# Fitting a nanobody to a bacterial pyrophosphokinase

The binder covers a mostly helical surface of a bacterial enzyme, 2-amino-4-hydroxy-6-hydroxymethyldihydropteridine pyrophosphokinase. Charged and nonpolar side chains mingle there, bordered by a strand and short loops. Every structure and outcome here is computed, and none has been measured.

Target sequence: MNKVYIAVGSNLGNREHYLHQALERLQGRAGIRLLQKSSVYETEPVGGPPQGKYLNAVWKIETSLRPKPLLELLLSVERGLGRKRGESNAPRTIDLDLLAYGDEIVEEDGLTIPHPRLAEREFVLRPLAEISPAWRHPGLHKTACQLLEQWLEHPSKS

Starting nanobody: DVQLQESGGGSVQAGGSLTLSCTASGLIYRILFDGWYRQAPGKERELIATIFSDGGTGYKDSVQGRFIITRDNTGDNTKSTVTLQMNRLKPEDTAVYYCNTVDAKTAPETWGQGTRVTVSS

The predicted pose of the binder on its target:
């Protein structure tokens, strides 16, 4: 079983409901166990058309699924909750991003682990640092707290 | 090295309040994170409140609105006295409470020894 971090977000419809439904669908699969969930943070959208604020969180799970099957599951949950892909940064019922998978570094078509934009996003770093302040990025060799502090020192980078 | 000491635990009737304190001592470079955790008998330790270097906070749902984490930051993050104000206490809040601090130069977290809170019905 591997420890995995999932970023979750919603800024369309009943945002809390979508976060709850996404988690229930993930926990309903064999081989997935929720270990921790962060607080839910409300954040401004980045780019795109005028739209409402996001709710964002990070979930720590334990899973026997390998990275690619796990990504496919996340995409399936998004589709099942009515996510439609369209305009860049458009409002979404649900986003599920695979942030980290144990200490693995993966670069394949359609799959990059740790997530390539993890260190650029406060709405990821803050909930990640909340639940796992000492988690160490395998490529950057900095902890979640160090990455958040680095972001806070230069907030215009996102 | 940083050393942490929790204080303020004790016994209280349901509906009462307690204030826990966490005092850091030793060599502190820059505090990035402070957290309060609790462990009830037979249960895993759980995070209940967090305060970051910029003063932002996070709370577990079961304590949101009842518990308040604050830090006395007298000019920088090198001095840390962190408190947890616990209001409207319930028997389910009975646990040993631990603080945890992450400093910029320490790789693993630093933990205190814990302070016991008992809430009677």

Numbering runs sequentially along each chain, without an antibody scheme. Each round mutates the parent sequence, the best nanobody so far, and is compared with it.

## CDR1 and CDR2 around the target's E130

Problem: What do F33I, S53L and D54E do? F33 packs against target E130, P133 and C145, S53 hydrogen-bonds to target E149, and D54 forms a salt bridge with target R126.

Solution: The trio is expected to hurt badly, leaving no reliable pose. Losing an aromatic ring and a hydroxyl while lengthening the acid may disturb too many contacts.

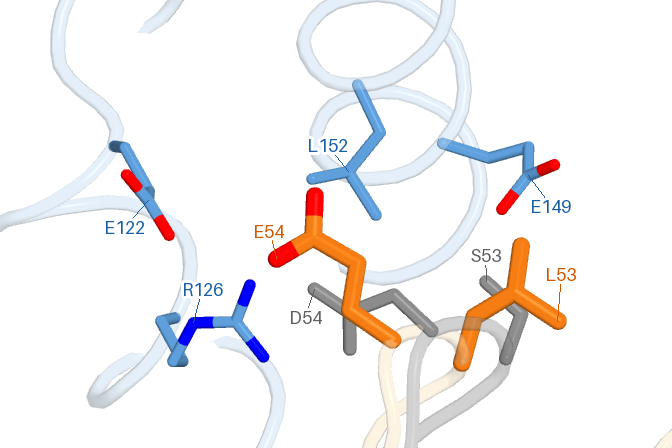
D54E and S53L overlaid on the parent's pose near target E122, R126, E149 and L152, with old side chains gray, new ones orange and target residues blue. Throughout, dashed lines are the polar contacts of just the one model drawn; the text goes by what most predictions agree on, which may be fewer bonds.

Problem: How do S53T, T57P and G58L fare? S53 bonds to target E149, T57 grazes target Y41, and G58 lies lightly against target S39, Y41 and E130.

Solution: They score far below the parent sequence, and the model cannot place the binder confidently. Proline may strain CDR2, and leucine may suit its polar surroundings poorly.

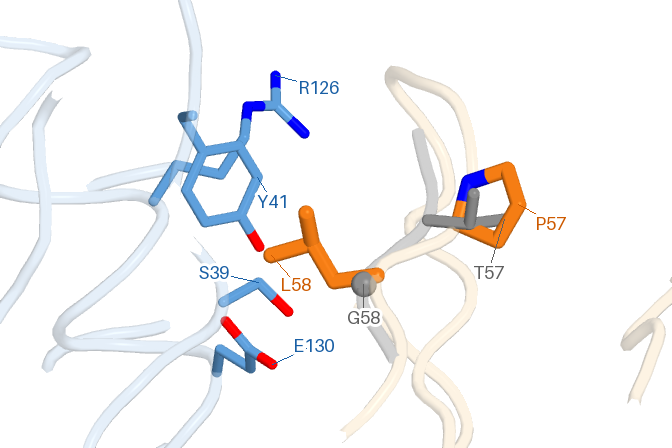
G58L and T57P overlaid on the parent's pose near target S39, Y41 and E130.

Problem: What about F33N, T50R and N100W? F33 and T50 both rest on target E130, while N100 brushes target P133.

Solution: A large drop is expected, again without a dependable pose. Arginine could pair with glutamate in principle, but two bulky additions may crowd the interface just as F33's packing is removed.

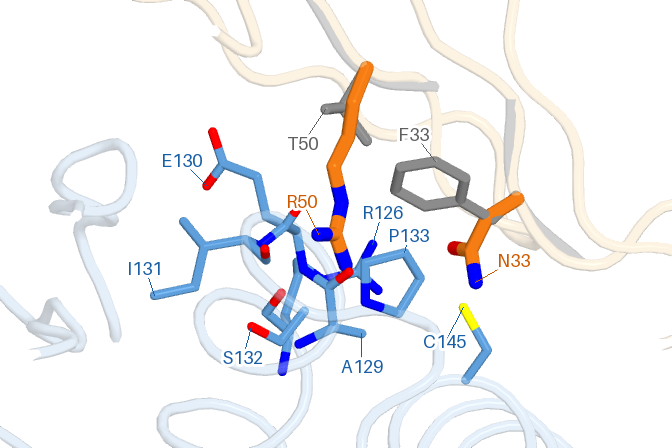
F33N and T50R overlaid on the parent's pose near target A129, E130 and P133.

## The target's Y41 and R126 patch

Problem: What follows from Y29I, G56L and K105R? Y29 and K105 have no lasting target contact, and G56 just reaches target R126.

Solution: This set is expected to help and becomes the parent sequence. L56 packs on target Y41 and R126, R105 grazes target E149, and I29 stays clear. Nearby, F33 trades target P133 and C145 for A129, and T50 gains a hydrogen bond to target E130. Leucine covering a ring and an arginine's hydrocarbon stem is a plausible benefit, though it is not tested alone.

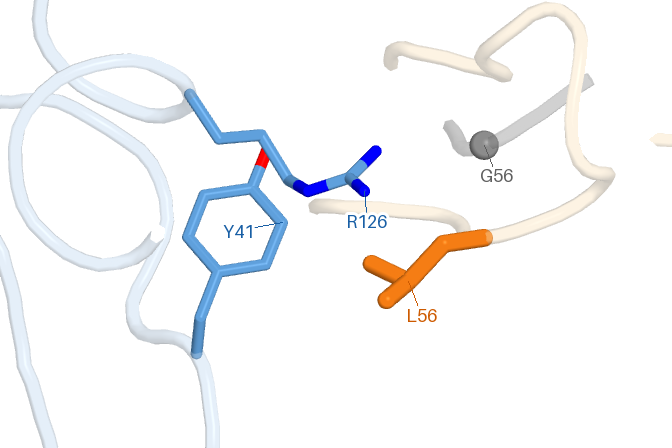
G56L beside target Y41 and R126.

Problem: How do R30Y, F33Y and L56V compare? R30 forms a salt bridge with target E149, F33 packs on target A129 and E130, and L56 covers target Y41 and R126.

Solution: The variant scores level with the parent sequence, which stays. Y30 hardly reaches E149, Y33 hydrogen-bonds to the backbone of A129 and E130, and V56 keeps leucine's partners. Either the changes are mild or their effects cancel.

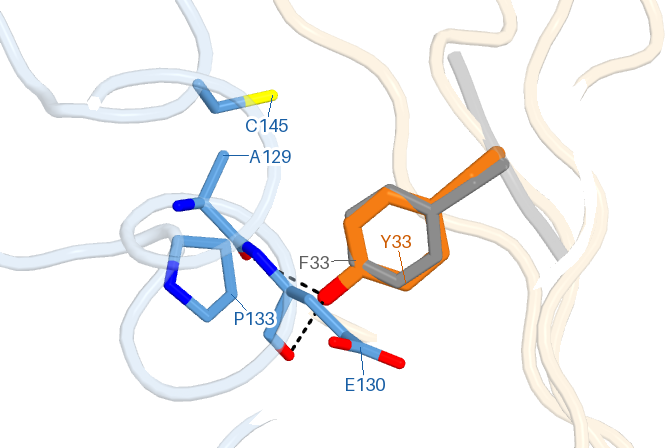
F33Y beside target A129, E130, P133 and C145.

Problem: What happens with T50Y, F52E and L56D? T50 bonds to target E130, F52 packs on target Y41, R126 and L148, and L56 shares the first two of those partners.

Solution: These mutations are expected to hurt severely, and no credible pose emerges. Despite R126's positive charge, two acids probably replace nonpolar packing poorly on an already acidic surface.

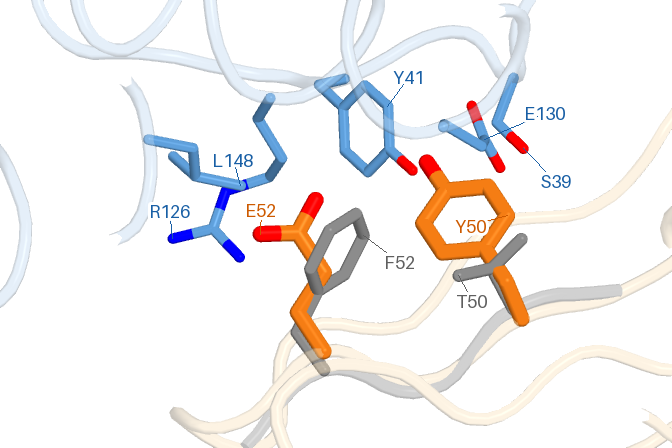
F52E and T50Y overlaid on the parent's pose near target Y41, R126, E130 and L148.

## The target's E149 helix and the span of CDR2

Problem: Where do R30E, D54Y and A104T lead? R30 and D54 form salt bridges with target E149 and R126 respectively, and A104 packs on E149.

Solution: The result scores far below the parent sequence, with its placement uncertain. Both charge pairs are removed, and E30 may repel E149.

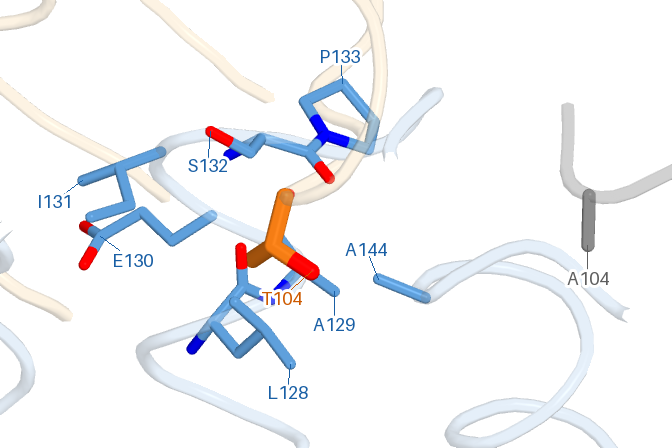
A104T overlaid on the parent's pose, with target A129, E130, P133 and A144.

Problem: What is the effect of L32W, G58Y and V102I? L32 sits against target C145, L148 and E149, G58 skims target S39, Y41 and E130, and V102 grazes target P133 and C145.

Solution: They are expected to hurt greatly, and the pose becomes unreliable. All three add bulk, so crowding is a reasonable guess.

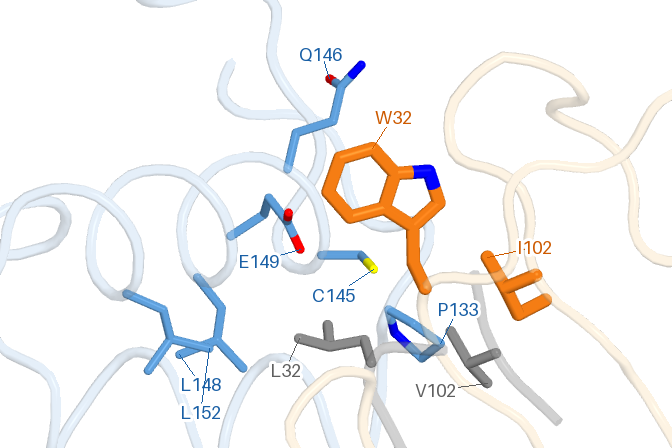
L32W and V102I near target P133, C145, L148 and E149.

Problem: How does pairing F33Y with S53L turn out? F33 packs on target A129 and E130, while S53 now only brushes target L152.

Solution: The pair scores below the parent sequence. Y33 bonds to E130's backbone, and L53 finds no stable partner. Since F33Y also appears in the level-scoring fifth round, suspicion leans toward an exposed leucine at 53.

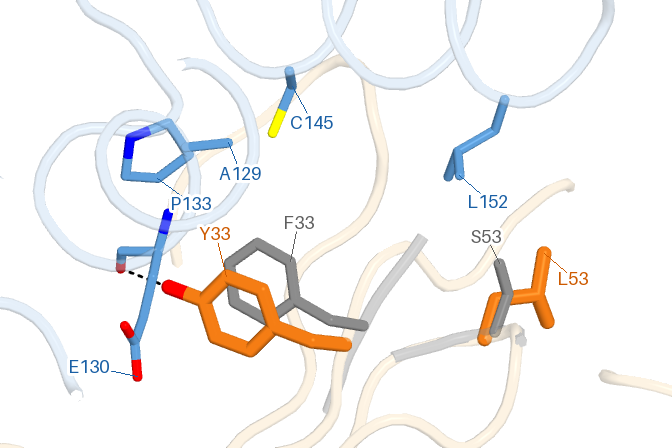
F33Y and S53L near target A129, E130 and L152.

Problem: What comes of F52W and L56Q? Both original residues pack on target Y41 and R126, and F52 also meets target L148.

Solution: A steep loss is expected. W52 gains a hydrogen bond to Y41 and packing on target E130, but Q56 retains only R126. The binder shifts, and L32, F33 and T50 lose contacts. The larger ring may displace its neighbours, or glutamine may cover the patch poorly.

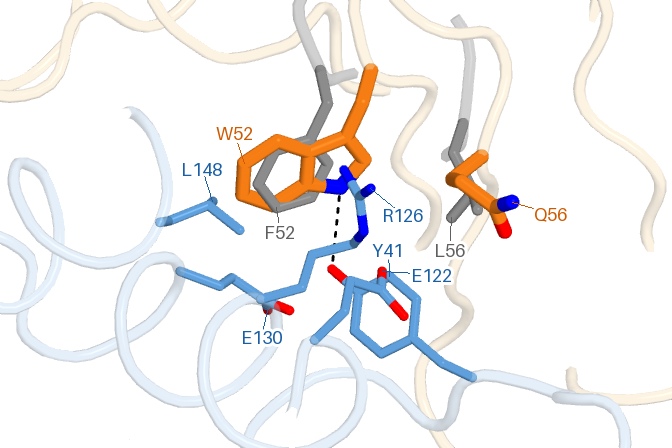
F52W and L56Q beside target Y41, R126, E130 and L148.

Problem: What do S53K and G58N bring? S53 lightly touches target L152, and G58 does the same with target S39, Y41 and E130.

Solution: This variant scores above the parent sequence and replaces it. K53 forms a salt bridge with target E149, while N58 hydrogen-bonds to S39 and Y41 and packs on S39 and E130. F33 regains target P133 and C145 but leaves A129, and T50's hydrogen bond goes. Both new residues seem to match polar partners, so neither earns sole credit.

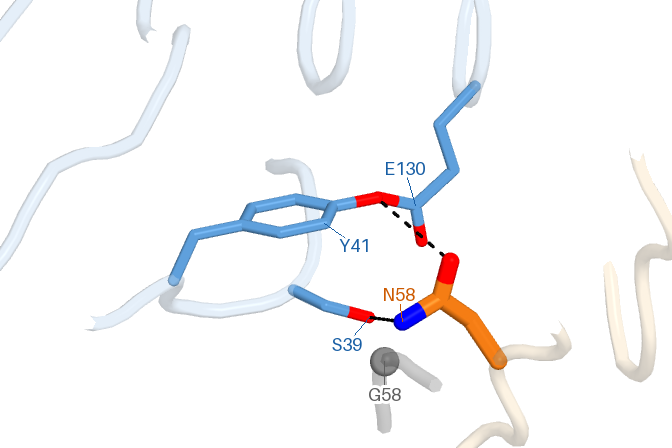
G58N beside target S39, Y41 and E130.

## CDR3 and the target's P133 loop

Problem: Do I28V, D34S and E109Q alter the picture? I28 and D34 make no persistent target contact, and E109 packs on target A134.

Solution: They are expected to make little difference, and the parent sequence stays. The pose shifts and Q109 meets target P133, while V28 and S34 remain without partners. Packing gained and lost elsewhere may balance out.

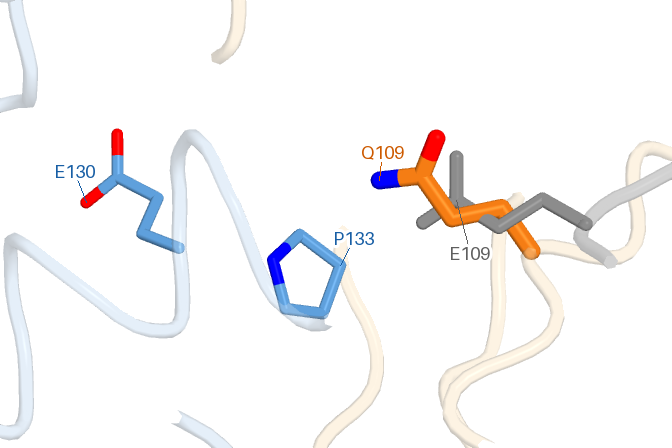
E109Q near target E130 and P133, with the old binder overlaid on the new pose.

Problem: How do F33M, V102W and A104Q perform? F33 packs on target E130, P133 and C145, V102 shares the latter two, and A104 makes a backbone hydrogen bond with target Q146.

Solution: They score well below the parent sequence. M33 keeps its partners and adds target A129, Q104 keeps the bond, and W102 loses C145. F52 and E109 each lose a contact, while R30 and N58 each gain one. These modest changes do not explain so large a drop.

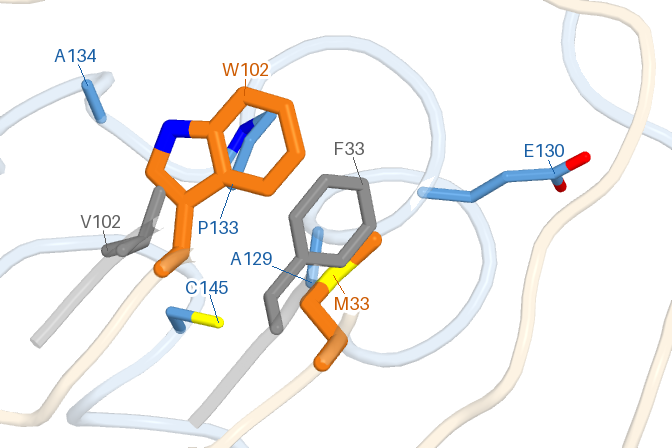
F33M and V102W beside target A129, E130, P133 and C145.

Problem: What results from D34S, P108E and E109Q? Of the original residues, only E109 has a steady partner, target A134.

Solution: The combination is expected to help and is carried forward. The binder shifts, Q109 packs on target P133, and L32, F33 and F52 gain target L148, A129 and Y41 respectively. Some packing is lost, as is R30's salt bridge. Compared with the twelfth round, this variant has P108E and lacks I28V. Neither position steadily touches the target, so direct contacts leave the gain unexplained.

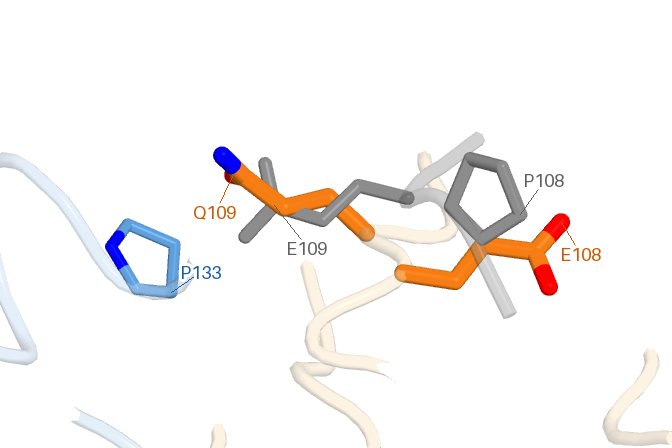
E109Q and P108E near target P133, with the old binder overlaid on the new pose.

Problem: What happens with F33H and A107F? F33 rests on target A129 and E130, and A107 on target P133, A134 and C145.

Solution: The pair is expected to hurt considerably. H33 bonds to A129's backbone but gives up the packing. F107 additionally reaches target T143 and Q146, while R105 loses its backbone hydrogen bond with Q146. The added ring may nudge CDR3 out of place.

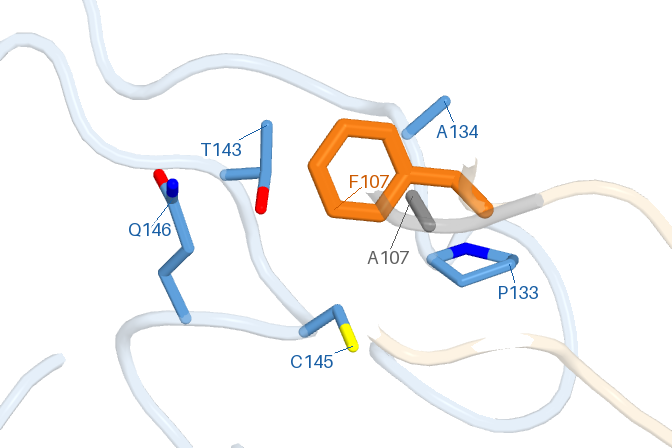
A107F beside target P133, A134, T143, C145 and Q146.

Problem: How do F52M, R105S and A107I fare? F52 packs on target Y41, R126 and L148, R105 has a backbone hydrogen bond with target Q146, and A107 meets target P133, A134 and C145.

Solution: They score far below the parent sequence, with no trustworthy pose. Losing the ring at 52 or crowding position 107 could each contribute.

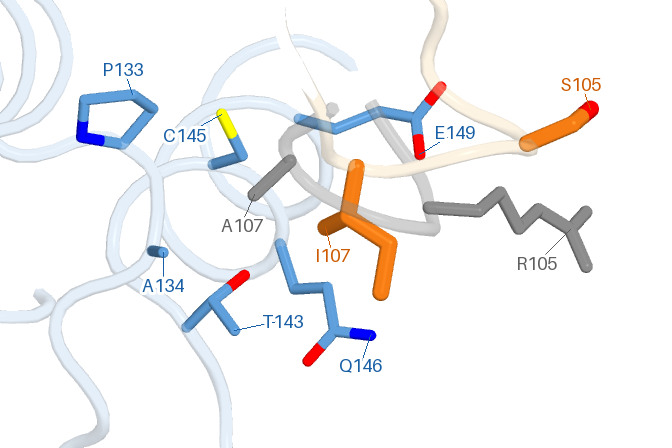
A107I and R105S overlaid on the parent's pose near target P133, C145 and Q146.

## The whole interface

The best design comes from round fourteen and carries Y29I, D34S, S53K, G56L, G58N, K105R, P108E and E109Q. It scores far above the start, with a confidently predicted interface.

Final nanobody: DVQLQESGGGSVQAGGSLTLSCTASGLIIRILFSGWYRQAPGKERELIATIFKDGLTNYKDSVQGRFIITRDNTGDNTKSTVTLQMNRLKPEDTAVYYCNTVDARTAEQTWGQGTRVTVSS

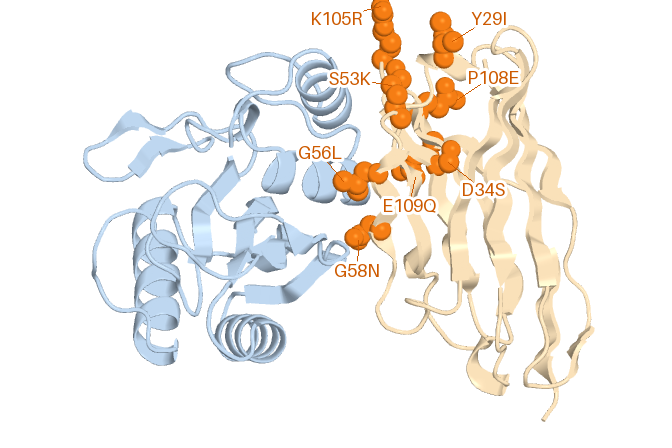
The final complex, with the target pale blue, the binder pale orange and side chains that differ from the start as orange spheres.

The predictions favor a nonpolar core on the binder: L32 against target C145, L148 and E149, F33 against target A129 and E130, and F52 against target Y41, R126 and L148. Beside it, position 56 suits leucine, or perhaps valine, over R126.

Around that core, they favor matched polar groups: K53 facing target E149, D54 facing target R126, and N58 near target V40 and Y41. In CDR3, compact V102 and A107 lie against the target's P133 loop, and R105 makes a backbone hydrogen bond with target Q146.

They disfavor variants that lose phenylalanine at 52, put leucine at 53 or a polar residue at 56, or add bulk at 32, 50, 102 or 107. These warnings all come from combined mutations, so each applies more firmly to its combination than to any single position.